# Substitutions in a minibinder against Pseudomonas thioredoxin

Target, thioredoxin from Pseudomonas: MSVQVAGTQQDYRAAINRKGIVVVEVFREGSSASRAVTEYVEKWAVEEQKVAFLRVPLALVKDDPTTFNHVASAPTICYFKDGKCVLEVLGNYSTSNWFKDKLRDVDAQA

Starting binder: MSEEEILDLLEVARRVNAGEGLVKFEVADPEKMREELREVMRYLRERGKTEELRAVEAFYRYLQ

Structure prediction before any mutation:
């Protein structure tokens, strides 16, 4: 029902290690900006059957720059394709379609 | 912004400036991010953090 939350680095490493696309929301606990993105992501995950979704606490991400190259703040949406991060989008969002447009761009990449 | 949030954005700036790998980095709301980065730059300038300030200024220009 709701999008899974990674409890450890091992959890998200296993979740992203797949063929296809994984959309990861990096969030800061107690942040209204992150909560707004979380609400959007939860609705999006219901609509989007062909990709996996995951939420990851920022605290786990900051210690893993090999997996999350530029991510040190939240909210950040990361697009993984075939086990590799290909797009990182930082910030609270002014339009809802922007993330879906970016998913189409990521899906089209070779 | 809290001091933690300010320092987190400094770290983002440093990582983006390093420009390593093929991972594309974007900002969802560049105008809002520029406002936040001006606060970060003010914080750093007031404290004489010259190298850090240069890193954030470079990231600020990246968003143009």
């Amino acid at each position: 029902m709701s999008v899974q939350v990674a409890g450890t680095q091992q959890d998200y490493r296993a979740a992203i290690n797949r063929k296809g696309i994984v959309v990861v929301e990096v969030f800061r606990e107690g942040s209204s900006a992150s909560r707004a993105v979380t609400e959007y992501v939860e609705k999006w995950a219901v609509e989007e059957q062909k990709v996996a979704f995951l939420r990851v606490p920022l605290a786990l991400v900051k210690d893993d720059p090999t997996t999350f190259n530029h991510v040190a703040s939240a909210p950040t949406i990361c697009y993984f394709k075939d086990g590799k991060c290909v797009l990182e989008v930082l910030g609270n969002y002014s339009t809802s379609n922007w993330f879906k447009d970016k998913l189409r761009d990521v899906d089209a990449q070779a | 912004m809290s001091e933690e949030e300010i320092l987190d954005l400094l770290e983002v700036a440093r990582r983006v400036n390093a420009g390593e790998g093929l991972v594309k980095f974007e900002v969802a709301d560049p105008e809002k991010m520029r406002e936040e980065l001006r606060e970060v730059m003010r914080y750093l300038r007031e404290r004489g953090k010259t190298e850090e300030l240069r890193a954030v200024e470079a990231f600020y220009r990246y968003l143009q």

All structures and binding changes described here are computational predictions, not experimental observations.

## Helix 1 of the binder

The starting binder is the initial template, the best design so far, on which each mutant is built and judged. The first substitution is V to N at position 16, where valine rests against target H70. With it, the binder is predicted to hold the target far less firmly. N16 only grazes H70. Binder F25 gains contact with target E88, but K24 loses its backbone hydrogen bond to target V86, and A28 and M33 part from target G91 and L90. A polar amide probably covers the histidine ring poorly.

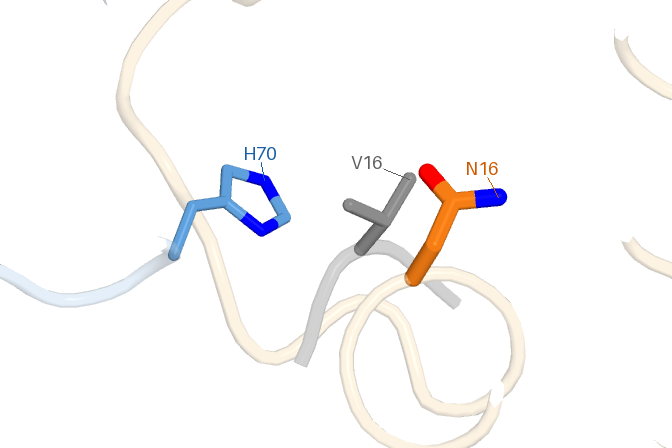
V to N at position 16 beside H70, with the old side chain in gray, the new one in orange and target residues in blue. Only one of the repeated predictions is pictured each time, with dashes for its possible hydrogen bonds; the description keeps to bonds found in a majority of the models.

D to W at position 8 replaces an aspartate that forms salt bridges with target R28 and K62 and touches S73. The predicted reading is a large loss in affinity. No reliable binding mode emerges, plausibly because a bulky, neutral indole cannot pair with these positive charges.

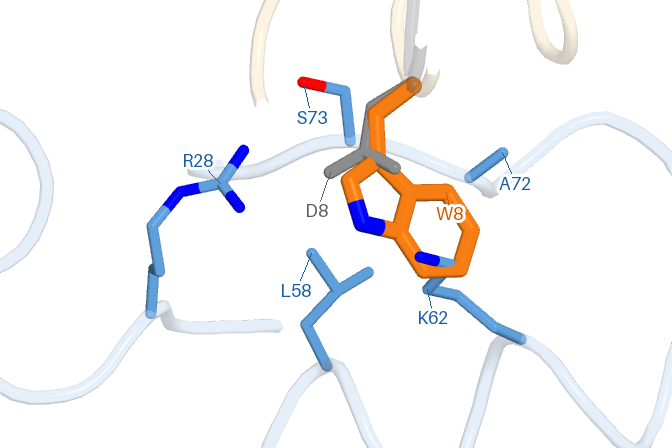
D to W at position 8, laid onto the earlier design's pose, with target R28, L58, K62, A72 and S73.

V to E at position 16 again changes the valine against target H70. In this mutant, the modelled hold on the target is much weaker. The binder cannot be placed with confidence. As with asparagine, a polar group seems a poor replacement for nonpolar contact.

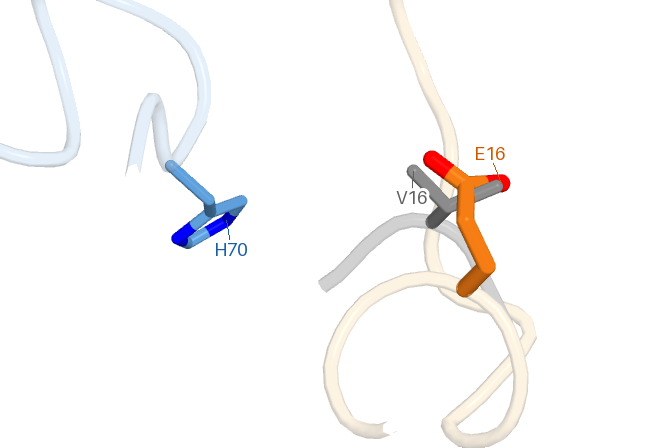
V to E at position 16, with target H70.

## Strand 1 and its surroundings

F to L at position 25 alters a strand residue lying against target H70 and L90. If it is made, the binder is expected to bind worse. L25 keeps these partners and adds target E88, while binder E26 adds nonpolar contact with target K102. The contacts do not explain the loss, though a broad aromatic ring may fill the site better.

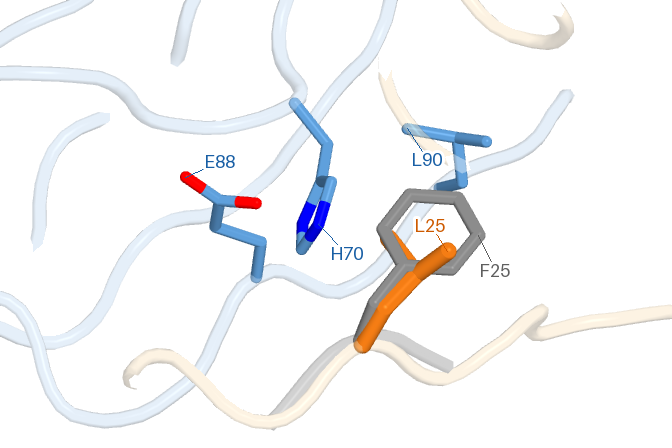
F to L at position 25, with target H70, E88 and L90.

V to A at position 23 trims a loop residue touching target N69, C85 and E88. Relative to the template, this mutant is predicted to bind better, and it becomes the new template. A23 keeps those contacts and adds target V86. The backbones of binder A23 and L22 now hydrogen-bond to target N69, and binder E4 forms a salt bridge with target R28. The smaller side chain probably lets the loop settle closer.

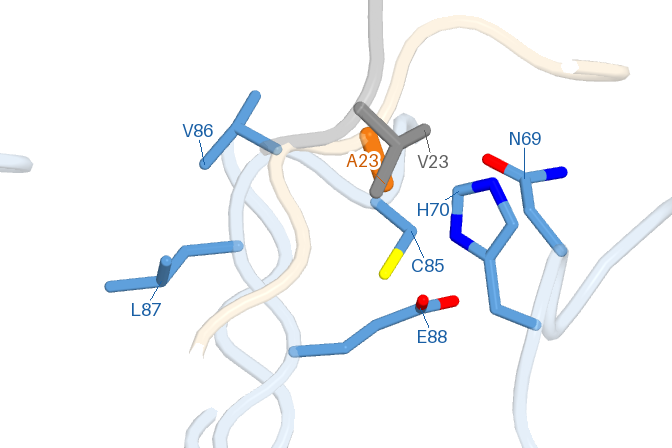
V to A at position 23, with target N69, C85, V86 and E88.

The next mutant combines R to K at position 15 with M to V at position 33. R15 hydrogen-bonds to the backbone of target K62 and V71 and touches H70, while M33 contacts target L90. With this pair, the binder is predicted to hold the target about as firmly, so the template stays. K15 loses the hydrogen bonds and lies against H70 and A72, and V33 makes no lasting contact. The lost interactions may be minor, but the separate effects are unresolved.

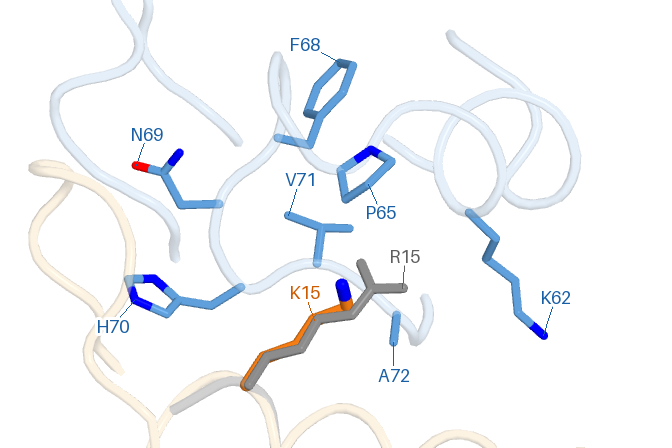
R to K at position 15, with target K62, H70, V71 and A72.

A to L at position 28 enlarges a loop residue that shares a backbone hydrogen bond with target L90 and touches G91 and Y93. The computed result points to a large loss in affinity. The model finds no dependable arrangement for the complex, leaving no contacts to explain why this template does not accommodate leucine.

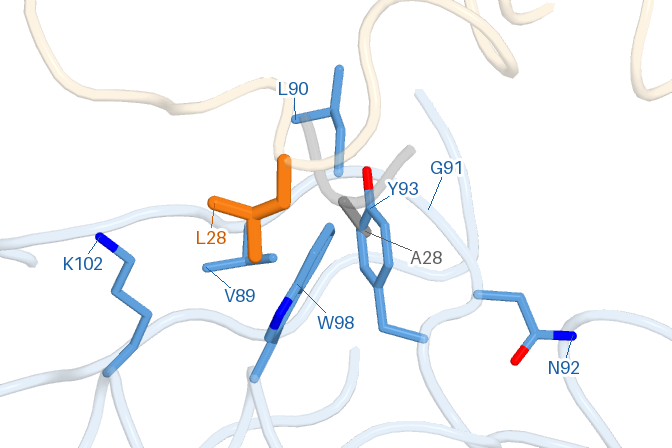
A to L at position 28, with target V89, L90, G91, Y93, W98 and K102.

V to Y at position 16 puts an aromatic ring in place of the valine against target H70. In this mutant, the predicted hold is weaker. Y16 makes only marginal contact with H70. Together with the asparagine and glutamate results, this suggests that the site prefers a compact nonpolar side chain.

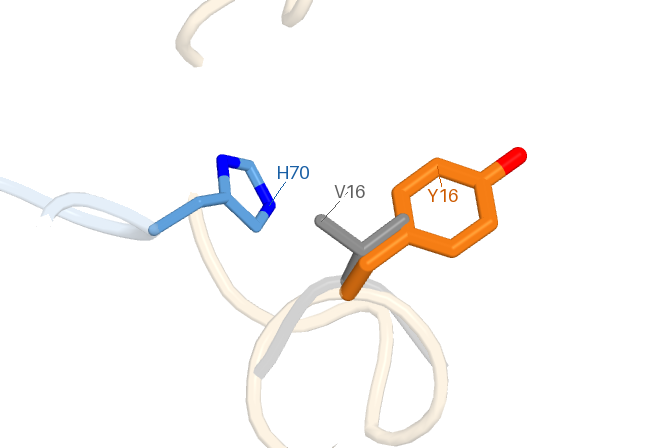
V to Y at position 16, with target H70.

F to H at position 25 exchanges the ring that contacts target H70 and L90. If it is made, the binder is expected to bind far worse. Its placement becomes uncertain. Histidine is smaller and more polar than phenylalanine, and leucine also fell short, so both size and hydrophobicity probably matter.

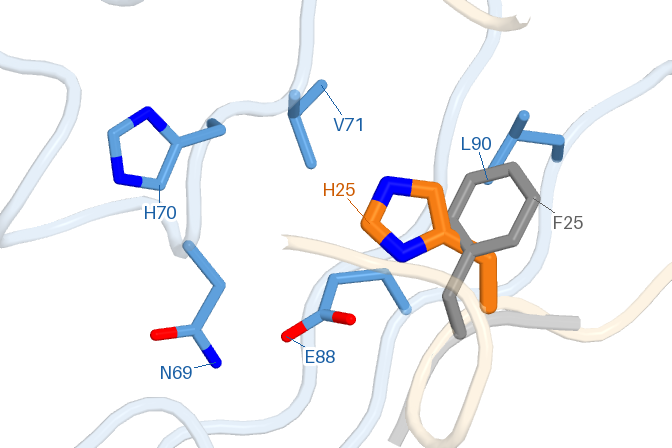
F to H at position 25, with target H70, E88 and L90 among the nearby residues.

## The binder's loops and helix 3

E to N at position 20 comes together with Y to R at position 62. The backbone of binder E20 hydrogen-bonds to target H70, while binder Y62, in helix 3, has no persistent target contact. Relative to the template, the mutant is predicted to bind better, and both substitutions are carried forward. N20 keeps the backbone bond and R62 remains off the interface. The contacts do not account for the gain, and neither substitution can be credited alone.

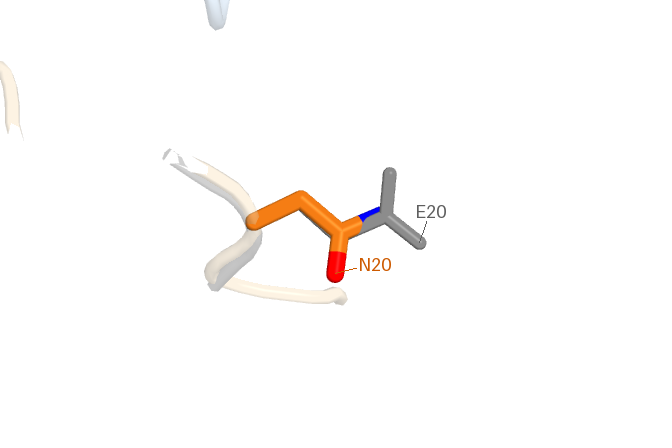
E to N at position 20, with no target residue close enough to be drawn.

A to H at position 23 replaces the alanine nestled against target N69, C85, V86 and E88, its backbone bonded to N69. With histidine, the binder is predicted to hold the target far less firmly. H23 hydrogen-bonds to E88 and the N69 backbone, and binder R15 gains contact with target A72. However, binder N20, L22 and K24 lose their backbone bonds to target H70, N69 and V86, respectively. The ring probably props the loop away, consistent with alanine's advantage over valine.

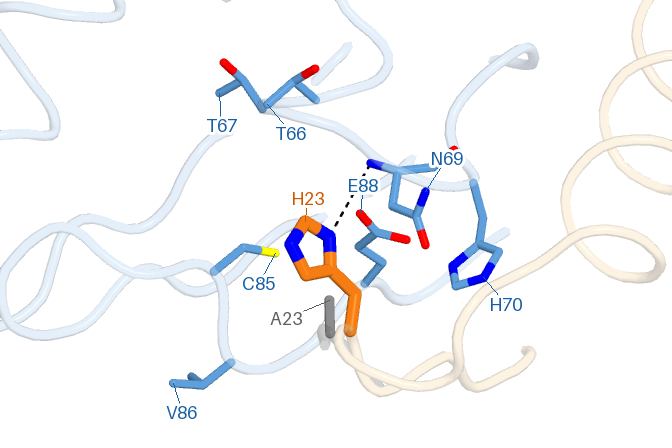
A to H at position 23, with target N69, H70, C85, V86 and E88.

A to M at position 28 lengthens the alanine, which in this template bonds to the backbone of target L90 and touches G91. The prediction indicates a large loss in affinity. M28 gives up those contacts to reach target V89, Y93, W98 and K102. Despite small contact gains elsewhere, binder V12 leaves target S73, and R15 loses its bonds to the target backbone. Accommodating methionine may shift helix 1 out of position.

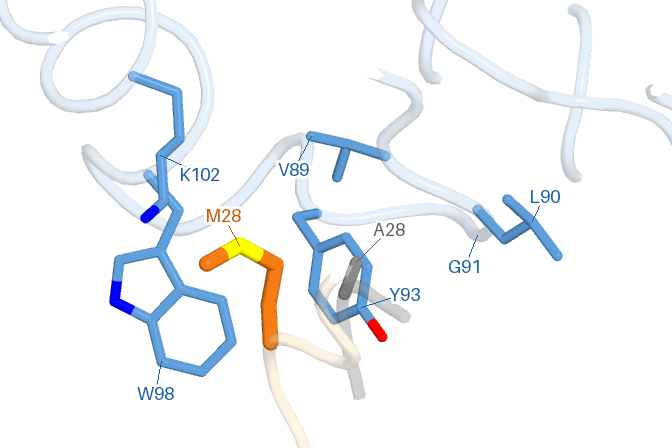
A to M at position 28, with target V89, Y93, W98 and K102.

## Charged residues of helix 1

R to K at position 15, now alone, replaces the arginine that touches target H70 and bonds to the backbone of K62 and V71. In this mutant, the modelled hold is essentially unchanged, and the template is kept. K15 lacks those bonds but lies along H70, V71 and A72. Contact from its long aliphatic stem may compensate.

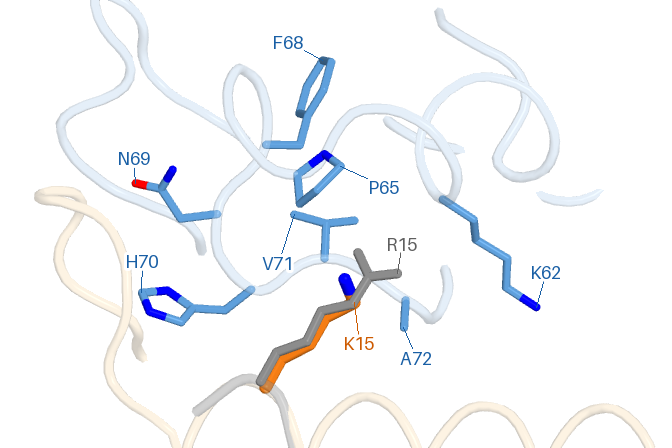
R to K at position 15, with target K62, H70, V71 and A72.

E to G at position 4 removes a side chain that forms a salt bridge with target R28. If it is made, the binder is expected to bind about equally well, so E4 stays. G4 has no consistent target contact. The bridge is probably dispensable because binder D8 also pairs with R28.

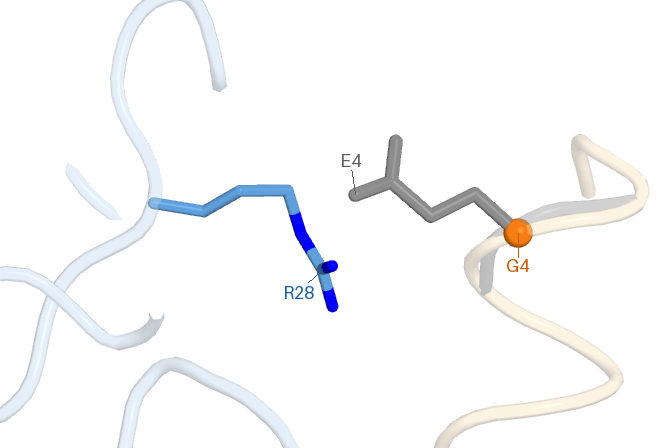
E to G at position 4, with target R28.

## Strand 1 and its adjoining loops

A to L at position 28 returns, this time on the template carrying N20 and R62, where alanine bonds to the backbone of target L90 and touches G91. Relative to that template, the mutant is predicted to bind better, and it takes over as the template. L28 sits against target V89, Y93, W98 and K102, and the backbones of binder L28 and D29 hydrogen-bond to Y93. Methionine reached the same largely hydrophobic patch without these bonds, so leucine's branched shape may fit better. Its earlier large predicted loss suggests a dependence on N20, R62 or both, which the contacts do not explain.

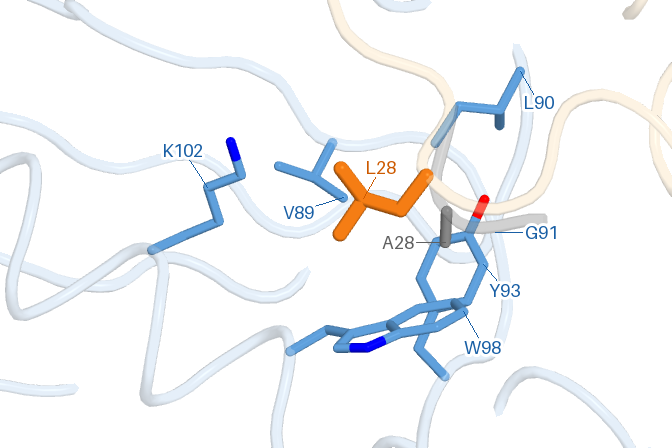
A to L at position 28, with target V89, Y93, W98 and K102.

K to P at position 24 alters a strand residue that shares backbone hydrogen bonds with target V86 and E88 and touches L87. With proline, the binder is predicted to hold the target far less firmly. No trustworthy complex results. Proline lacks a backbone NH and restricts the chain, which probably disrupts the strand pairing.

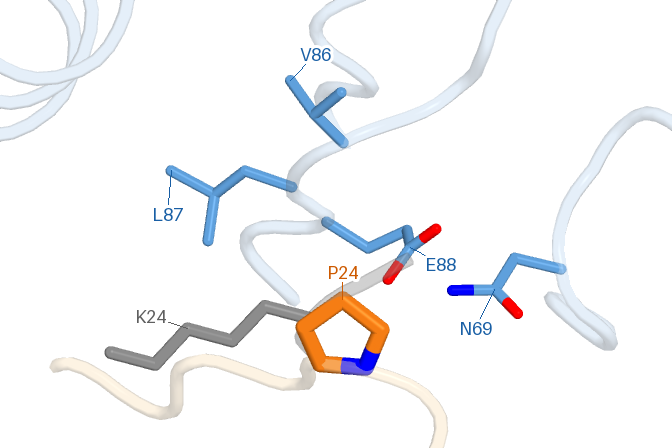
K to P at position 24, with target N69, V86, L87 and E88.

G to Q at position 21 adds a side chain to a loop residue that only brushes target N69. The computed outcome suggests a large loss in affinity. Binder Q21 and N20 now press against target H70, while V16 loses contact with it. Binder R15 also loses its bond to target V71, and A23 parts from target E88. Glutamine may crowd out V16 or distort a turn that needs glycine's flexibility.

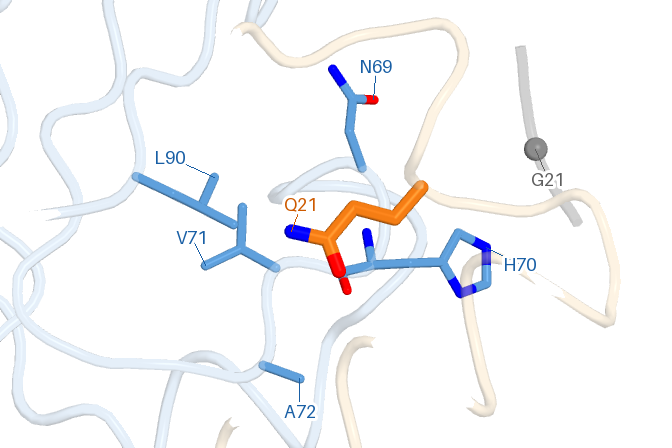
G to Q at position 21, with the old binder laid onto the new pose, near target N69, H70 and V71.

## The interface as a whole

The best design carries E to N at position 20, V to A at position 23, A to L at position 28 and Y to R at position 62. Its interface is modelled with confidence, and it is predicted to bind far better than the starting binder.

Final binder: MSEEEILDLLEVARRVNAGNGLAKFEVLDPEKMREELREVMRYLRERGKTEELRAVEAFYRRLQ

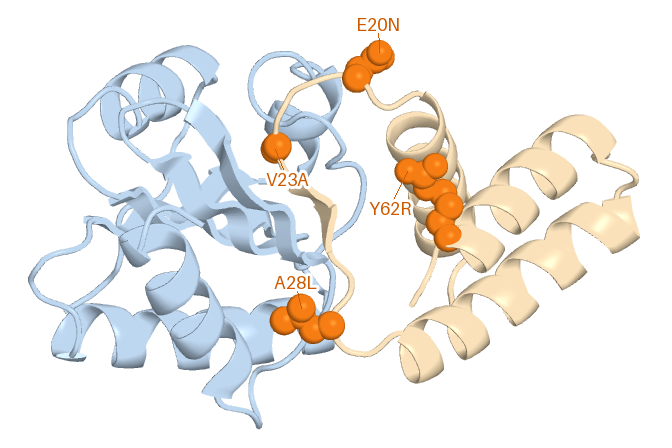
The final complex, with the target in pale blue, the binder in pale orange and side chains that differ from the start as orange spheres.

The predictions favor a binder whose K24 and E26 pair through their backbones with the target strand at V86, E88 and L90. Target H70 is best covered by compact, nonpolar V16 and aromatic F25. The intervening loop benefits from small residues, G21 and A23, which appear to let its backbone reach target N69 and H70. Acidic D8 complements target R28 and K62. L28 suits the patch around target Y93 and W98, although its benefit appears only with N20 and R62 present. Binder position 15 accepts arginine or lysine, and position 4 tolerates losing its charge.

The predictions disfavor tryptophan at binder position 8, polar or bulky residues at 16, larger side chains at 21 and 23, proline at 24, smaller or more polar replacements at 25, and methionine at 28.